Antibody Fv variants against an alphaproteobacterial acylphosphatase

The binder covered a surface of an acylphosphatase from Alphaproteobacteria where two loops lie beside the start of a helix, presenting a mix of charged, polar and hydrophobic groups. All structures and effects on binding described here were computed, not measured.

Target: MIKKTSIKIVHIFITGRVQGVSYRWWFQKEAEKKKIIGWVRNRTSNRVEAEIAGDESNINEMIKNCKSGPLLAEVENVVINSVDQLTQVNKNIKGIKILETI

Starting Fv: VH: EVQLVQSGAEVKKPGESLKISCKGSGYSITEDVIGWVRQMPGKGLEWMGYILPFISDARYSEKFKVQVTISADKSISTAYLQWSSLKASDTAMYYCARIEDGPGLSYELDVWGQGTLVTVSS VL: DIVMTQTPLSLSVTPGQPASISCRSSQSLVDSNGDTYLHWYLQKPGQSPQLLIYEVSNRFSGVPDRFSGSGSGTDFTLKISRVEAEDVGVYYCMQSLTKLATFGQGTKVEIK

Co-folded model of the target and the binder:
């Protein structure tokens, strides 16, 4: 039986009370538990932005968890801006990078 | 070095208004949580509430919800605790303290101001 | 509100002897990720409170290793392996699990 490996890439925005509540560091910790790679940052428009890649089931679970976030967060919406698929990822890329606010 | 520097001691009469401040020194408070803690004479610590200065979102414990206003001016890295009409029972030490918007996810208060003593007497 | 109960409320210790302070919460302080939101503070005479231990057992920067924290769920302990004169003050536990934190009543530690 051939196991299908699916690497999903999503670009998302998280809206609500999501800045100043350690959302980016929660995001980094949560995603890394699921072996997800990518980046996360604050936007000056009161949003958190991320682009992440990983196994499809783990990405789906991460998006679900983003609707709750860390304890002090009050998430209004998680907006999926784009979805892509890859057959493999660069194994030298590890973890989630917290990028500068733009 | 990160510090929270509070305004000086106040002696007031009942019915007067008061606004005390908590200013970030060596950093901007804008992305952190700033909480306020009361300590009545000879008593323990009481959590009053907090503010997220970036979005000006203040939240209060029920006991303090109508008694004080918590605000911030992020342009000068300062949080405020304010009474419109002081009572003698407001006599206490007031601390500000921060929860860093950072890698710690447990919301501990890692930096405390030096405190502002407020005395309300006729 | 989560009620935090400390015992004892006062403790008189011979220098160099161990001390132990208990903190009990009215509900579990563990979130869905397994993280525990219990912290310890020390308020020395005439000073503001200072963070001592965070997340049950992690010593804050500059805190001596004679301080240790332990516990789980609703029952937590702060231990001082050998009390020194500089350890005098009031020790508070605090929960940060709810959006409005609460403190224990405090435990006053004195040297006899």
């Amino acid at each position: 039986m051939i196991k299908k490996t699916s690497i999903k890439i999503v670009h998302i925005f998280i809206t609500g009370r999501v800045q100043g509540v350690s959302y980016r560091w929660w995001f980094q910790k949560e995603a890394e538990k699921k072996k997800i790679i990518g980046w996360v940052r604050n936007r000056t428009s009161n949003r958190v932005e991320a682009e992440i890649a990983g196994d499809e089931s783990n990405i789906n679970e991460m998006i679900k968890n983003c609707k709750s976030g860390p304890l002090l967060a009050e998430v209004e919406n998680v907006v999926i801006n784009s979805v892509d698929q890859l057959t493999q990822v660069n194994k030298n890329i590890k973890g989630i990078k917290i990028l500068e606010t733009i | 070095e990160v510090q929270l520097v509070q305004s000086g001691a106040e002696v007031k009469k009942p019915g007067e208004s008061l606004k005390i401040s908590c200013k970030g020194s060596g950093y901007s408070i804008t992305e952190d949580v700033i909480g306020w803690v009361r300590q009545m004479p000879g008593k323990g610590l009481e959590w009053m509430g907090y503010i997220l200065p970036f979005i000006s979102d203040a939240r209060y414990s029920e006991k303090f919800k109508v008694q004080v206003t918590i605000s911030a001016d992020k342009s000068i890295s300062t949080a405020y605790l304010q009474w419109s009409s002081l009572k003698a029972s407001d006599t206490a030490m007031y601390y500000c303290a921060r929860i860093e918007d950072g890698p710690g996810l447990s919301y501990e208060l890692d930096v405390w101001g030096q405190g502002t003593l407020v005395t309300v007497s006729s | 509100d989560i009620v935090m109960t400390q015992t004892p409320l006062s403790l008189s210790v011979t220098p160099g002897q161990p001390a132990s302070i208990s903190c009990r919460s009215s509900q579990s302080l563990v979130d869905s990720n397994g993280d525990t939101y219990l912290h310890w503070y020390l308020q020395k005479p005439g000073q503001s409170p200072q963070l001592l231990i965070y997340e049950v057992s992690n010593r804050f920067s500059g805190v001596p290793d004679r301080f240790s924290g332990s516990g789980s769920g609703t029952d937590f302990t702060l231990k001082i392996s050998r009390v020194e004169a500089e350890d005098v003050g009031v020790y508070y536990c605090m929960q940060s699990l709810t959006k409005l934190a609460t403190f224990g009543q405090g435990t006053k530690v004195e040297i006899k």

Numbering is sequential along each chain. Binder residues are marked VH or VL, and unmarked residues belong to the target.

1. VH Tyr107Val replaced a CDR-H3 tyrosine that lay against target Leu71 and Leu72 and hydrogen-bonded to their backbone and that of Val21. Introduced into the starting Fv, the first parent, it compromised predicted affinity. No reliable bound arrangement emerged, plausibly because valine has neither the ring's reach nor its hydroxyl.

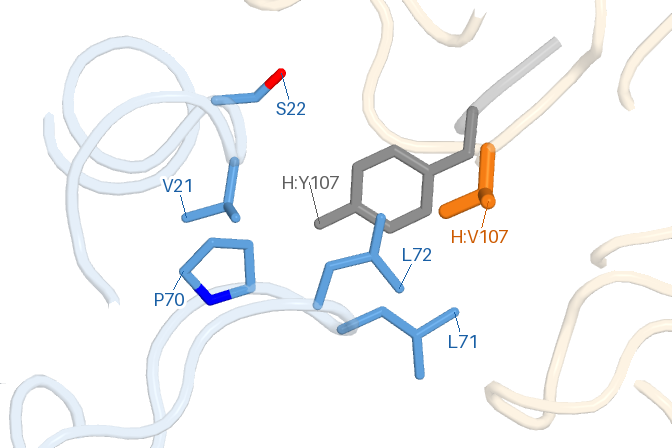
VH Tyr107Val beside target Val21, Leu71 and Leu72, with the old side chain gray, the new one orange and target residues blue. Dashes in these pictures mark polar contacts in a single prediction; the description keeps to bonds found in a majority of the models.

2. VH Pro103Met + VL Asn33Tyr changed a CDR-H3 proline resting on target Trp25 and a CDR-L1 asparagine that grazed Trp26 and Glu30. Next to the parent, this variant was predicted to bind far worse. It could not be placed on the target with confidence. A loosened loop or crowding by larger side chains could have been responsible, but the changes were not separated.

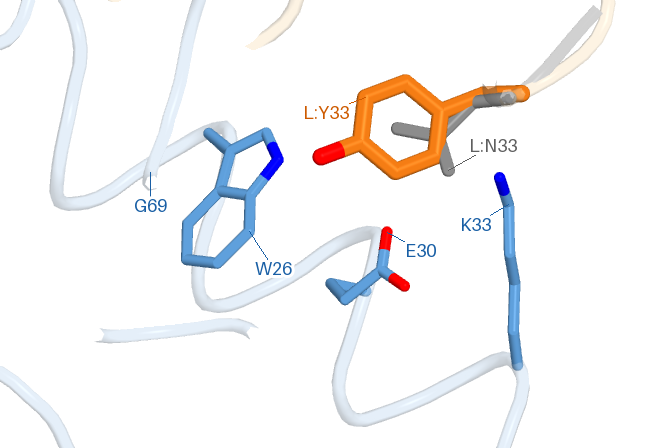
VL Asn33Tyr, laid onto the parent's pose, near target Trp26, Glu30 and Lys33.

3. VH Gly104Asn + VL Leu97Arg altered a CDR-H3 glycine that skimmed target Ser22 and a CDR-L3 leucine packed against Leu71. The prediction put this variant ahead, and it became the parent. VH Asn104 still only skimmed Ser22, VL Arg97 scarcely reached Leu71, and VL Tyr37 lost its packing there. These contacts did not explain the gain, and neither change could be credited alone.

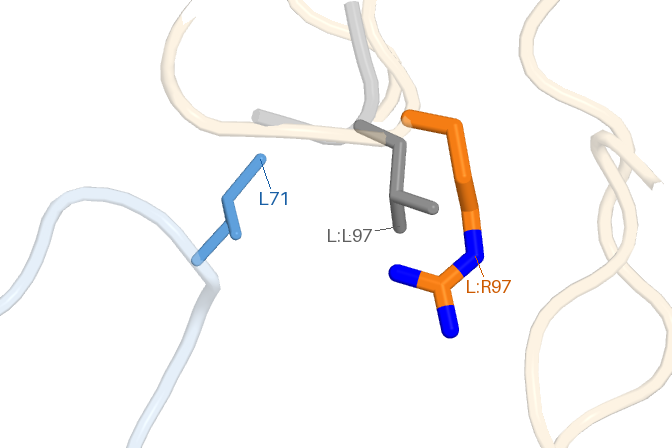
VL Leu97Arg beside target Leu71.

4. VL Ser96Lys replaced a CDR-L3 serine in marginal contact with target Leu71. The predicted outcome was a large loss of affinity. The lysine merely brushed Leu71 and Leu72, while VH Tyr107 lost its hydrogen bond to the Leu72 backbone. A long, charged side chain probably fitted poorly beside these leucines and disturbed the tyrosine.

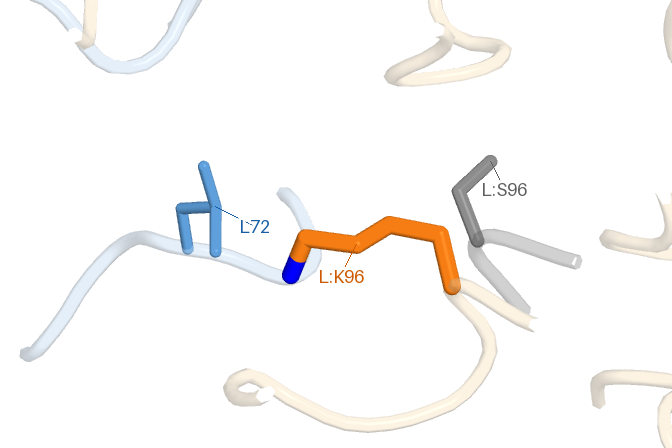
VL Ser96Lys beside target Leu72.

5. VH Asp101Tyr changed a CDR-H3 aspartate that sat against target Gly20, hydrogen-bonded to the Ser22 backbone and formed a salt bridge with Arg24. The modelled interaction suffered. The tyrosine lay against Ser22 and Trp25 and hydrogen-bonded to Arg24, but nearby packing shifted and VH Tyr107 lost its bonds to the Val21 and Leu72 backbone. The added packing apparently could not replace a compact, charged anchor.

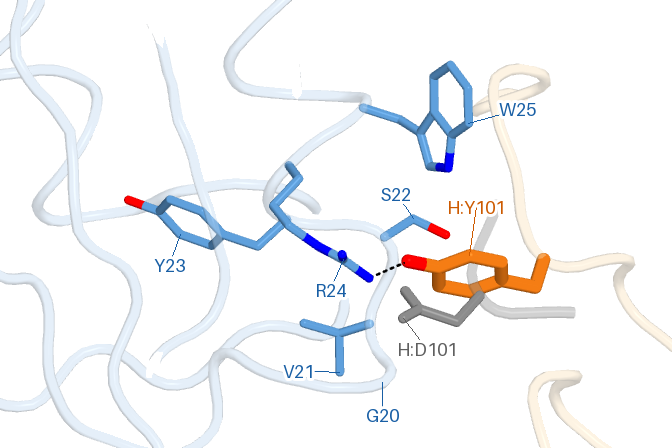
VH Asp101Tyr among target Gly20, Ser22, Arg24 and Trp25.

6. VH Arg59Lys + VH Asp101Lys changed the same aspartate together with a CDR-H2 arginine, which paired with target Glu74 and lay against the like-charged Arg17. Introduced together, they severely compromised predicted affinity. No dependable complex was obtained. Placing a positive charge opposite Arg24 was a likely cause, although neither change was examined alone.

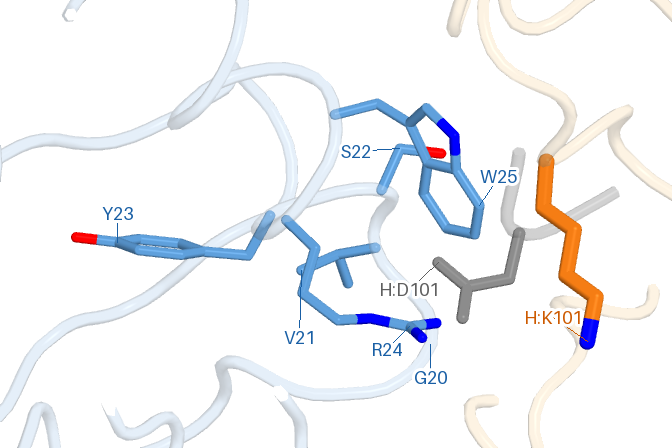
VH Asp101Lys, laid onto the parent's pose, near target Gly20, Ser22 and Arg24.

7. VH Pro103Phe replaced the proline on target Trp25, this time as a single change. Compared with the parent, the variant was expected to bind far worse. Its position on the target was uncertain. Proline probably offered a backbone shape and a close fit to the tryptophan that a larger hydrophobic residue could not reproduce.

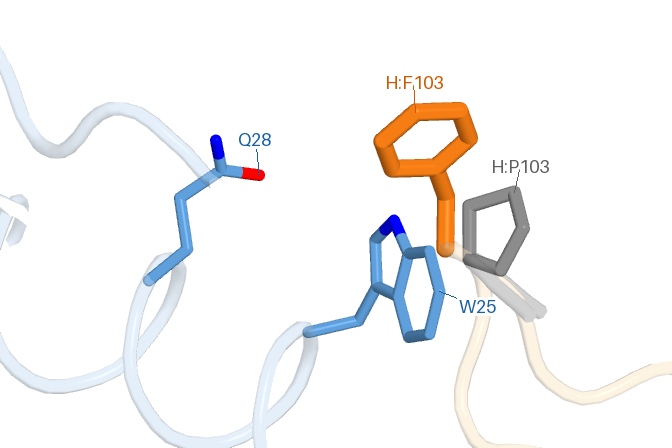
VH Pro103Phe beside target Trp25 and Gln28.

8. VH Asp101Leu + VL Arg97His removed the aspartate that engaged target Gly20, Ser22 and Arg24, and the arginine at the fringe of Leu71. In the prediction, this variant came out behind the parent. The leucine packed against Val21 and Ser22 without the aspartate's polar bonds, and the histidine stayed at the fringe. VH Leu105 also lost its packing on Trp26, among other shifts. Loss of the acidic anchor would fit the other variants at VH position 101, though the histidine may have contributed.

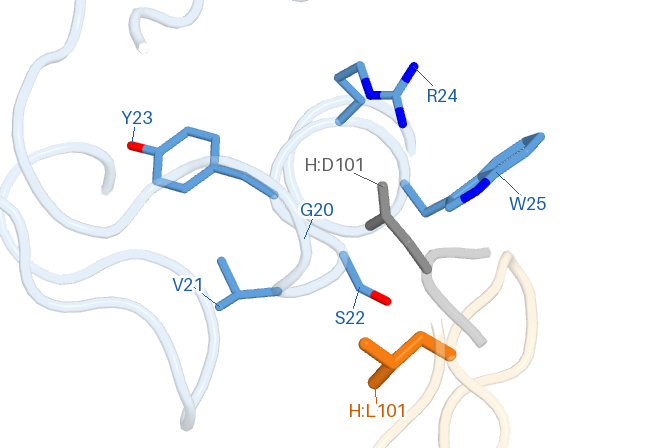
VH Asp101Leu among target Val21, Ser22 and Arg24.

9. VH Leu105Asp + VL Asn33His changed a CDR-H3 leucine lying across target Trp25 and Trp26, and the asparagine that in this parent hydrogen-bonded to Glu30. The computed interaction suffered. The aspartate formed a salt bridge with Lys29 but gave up the tryptophans, while the histidine kept the Glu30 bond and added packing. The charge pair was probably a poor trade for covering aromatic rings, although the two changes were not isolated.

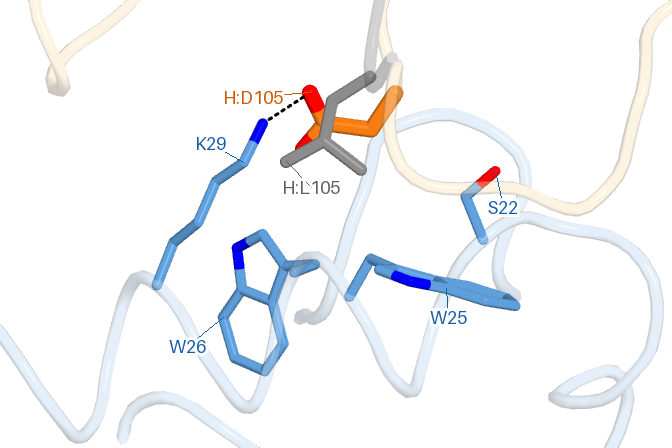
VH Leu105Asp near target Trp25, Trp26 and Lys29.

10. VH Glu31Asp shortened a CDR-H1 glutamate that only grazed target Gly20 in this parent. With the change in place, predicted affinity was roughly conserved, and the parent was retained. The aspartate grazed Gly20 too, so there was presumably little to gain or lose.

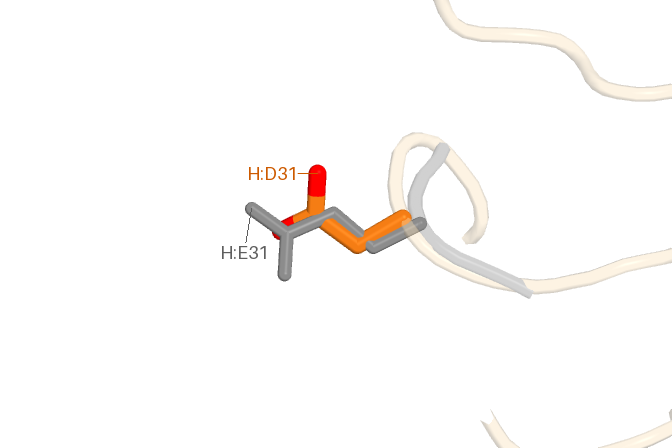
VH Glu31Asp, with no target residue close enough to be drawn.

11. VH Asp57Phe + VH Asp101Tyr replaced the CDR-H2 aspartate paired with target Arg17 and the CDR-H3 aspartate paired with Arg24. Next to the parent, the variant was predicted to bind far worse. No convincing binding mode was found. Since VH Asp101Tyr alone had cost less, removing the partner of Arg17 probably added to the damage.

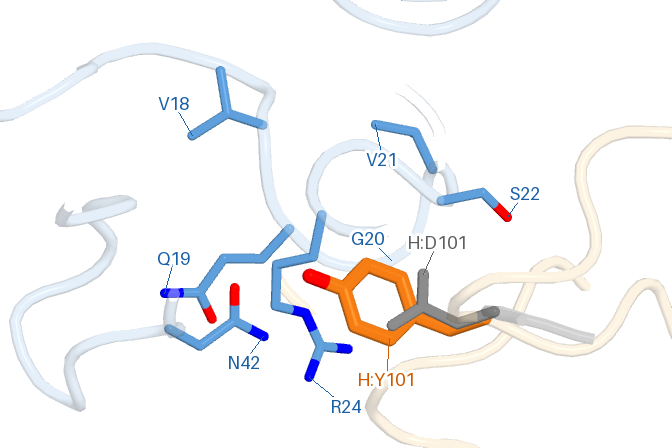
VH Asp101Tyr, laid onto the parent's pose, near target Gly20, Ser22 and Arg24.

12. VL Thr98Tyr changed a CDR-L3 threonine that lightly touched target Leu71. This variant was predicted to come out ahead and became the parent. The tyrosine made no persistent target contact, but VL Tyr37 and VL Arg97 now packed against Leu71, and VL Leu100 against Leu72. VL Lys99 lost a salt bridge to Glu74. The benefit seemed indirect, perhaps from settling the VL loops around the target's leucines.

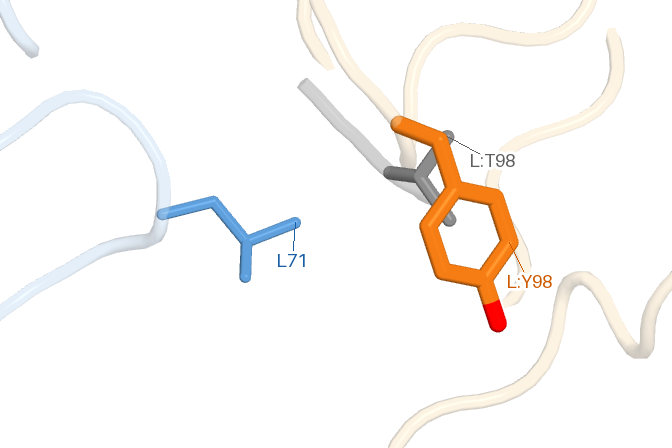
VL Thr98Tyr near target Leu71.

13. VH Tyr107Pro replaced the tyrosine that covered target Leu71 and Leu72 and, in this parent, hydrogen-bonded to the Val21 and Leu72 backbone. The predicted outcome was a loss of affinity. Proline still touched both leucines, but the hydrogen bonds disappeared, as did the packing of VL Arg97 on Leu71. Together with the valine variant, this suggested that hydrophobic character alone was insufficient here.

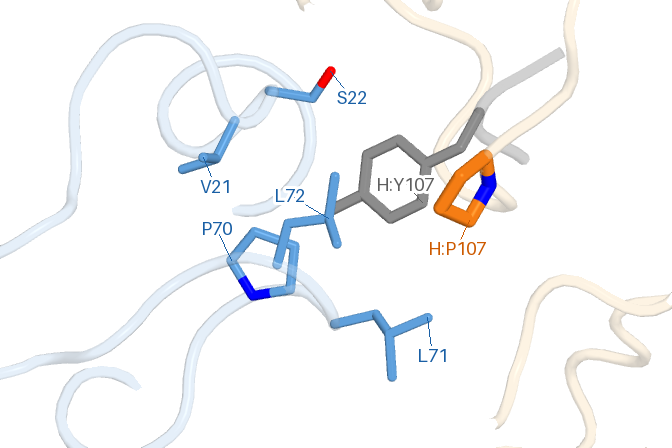
VH Tyr107Pro beside target Val21, Leu71 and Leu72.

14. VH Ile55Val trimmed a CDR-H2 isoleucine that leaned on target Arg17. The modelled interaction was essentially unaffected, and the change was not kept. Valine made only glancing contact with Gln19 and Asn46. The lost packing probably mattered little because other CDR-H2 residues still surrounded Arg17.

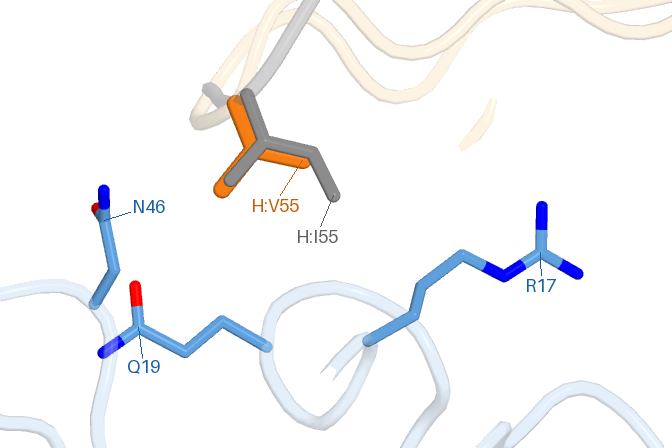
VH Ile55Val near target Arg17, Gln19 and Asn46.

15. VH Glu31Asp was made again, now in a parent whose glutamate formed a salt bridge with target Arg24. Predicted affinity was again about conserved, and the parent stayed. The shorter aspartate lost the bridge and just brushed Gly20. That bridge appeared dispensable, perhaps because VH Asp101 also paired with Arg24.

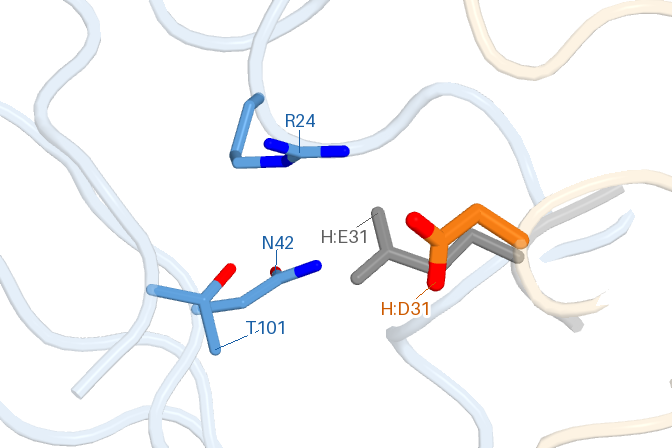
VH Glu31Asp near target Arg24 and Asn42.

16. VH Phe54Lys changed a CDR-H2 phenylalanine that rested against target Gln19. Relative to the parent, the variant was predicted to bind better, and it was kept. The lysine hydrogen-bonded to Gln19, although the bridge from VH Glu31 to Arg24 was lost, along with the packing of VH Leu52 on Val21 and VH Arg59 on Arg17. A polar partner probably suited the glutamine's amide better than an aromatic ring did.

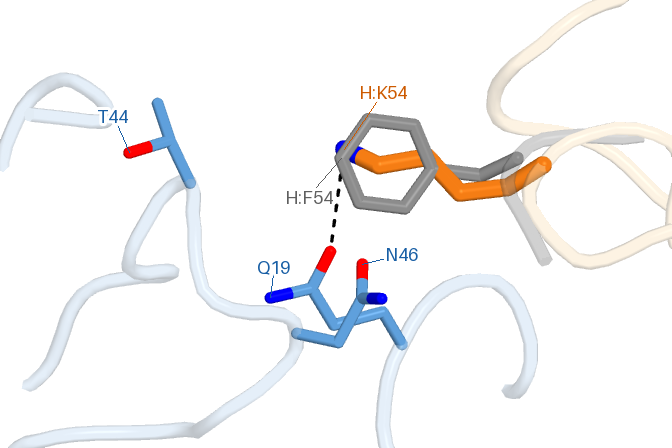
VH Phe54Lys near target Gln19, Thr44 and Asn46.

The best design was variant 16, which carried VH Phe54Lys + VH Gly104Asn + VL Leu97Arg + VL Thr98Tyr. It was predicted to bind far better than the starting Fv, with a confidently modelled interface.

Final Fv: VH: EVQLVQSGAEVKKPGESLKISCKGSGYSITEDVIGWVRQMPGKGLEWMGYILPKISDARYSEKFKVQVTISADKSISTAYLQWSSLKASDTAMYYCARIEDGPNLSYELDVWGQGTLVTVSS VL: DIVMTQTPLSLSVTPGQPASISCRSSQSLVDSNGDTYLHWYLQKPGQSPQLLIYEVSNRFSGVPDRFSGSGSGTDFTLKISRVEAEDVGVYYCMQSRYKLATFGQGTKVEIK

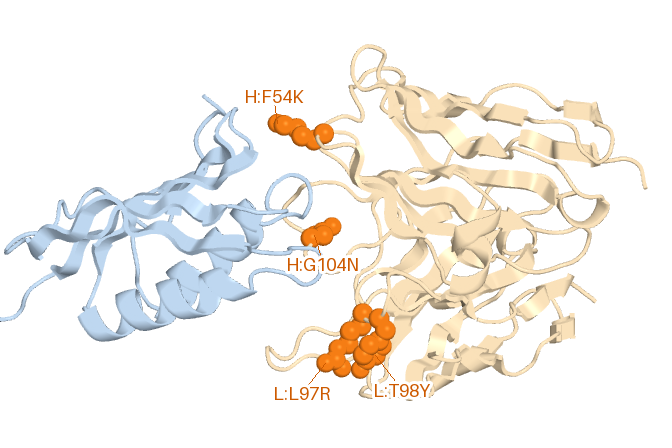
The whole final complex, with the target pale blue, the binder pale orange and the side chains that differ from the start as orange spheres.

The predictions favored an interface centered on CDR-H3. VH Asp101 supplied a short acid for target Arg24 and the Ser22 backbone, VH Pro103 a compact ring for Trp25, and VH Leu105 hydrophobic cover for Trp25 and Trp26. VH Tyr107 combined packing on Leu71 and Leu72 with hydrogen bonds to the target backbone. Around this core, the favored arrangement had an acid at VH position 57 for Arg17, a hydrogen-bond donor at VH position 54 for Gln19, and VL loops lying close against the leucines, helped indirectly by VL Tyr98. VH positions 31 and 55 tolerated conservative changes. The predictions argued against removing the VH aspartates that faced the target's arginines, enlarging VH Pro103, giving up the hydrogen bonds of VH Tyr107, or putting lysine at VL position 96 and, less certainly, an acid at VH position 105.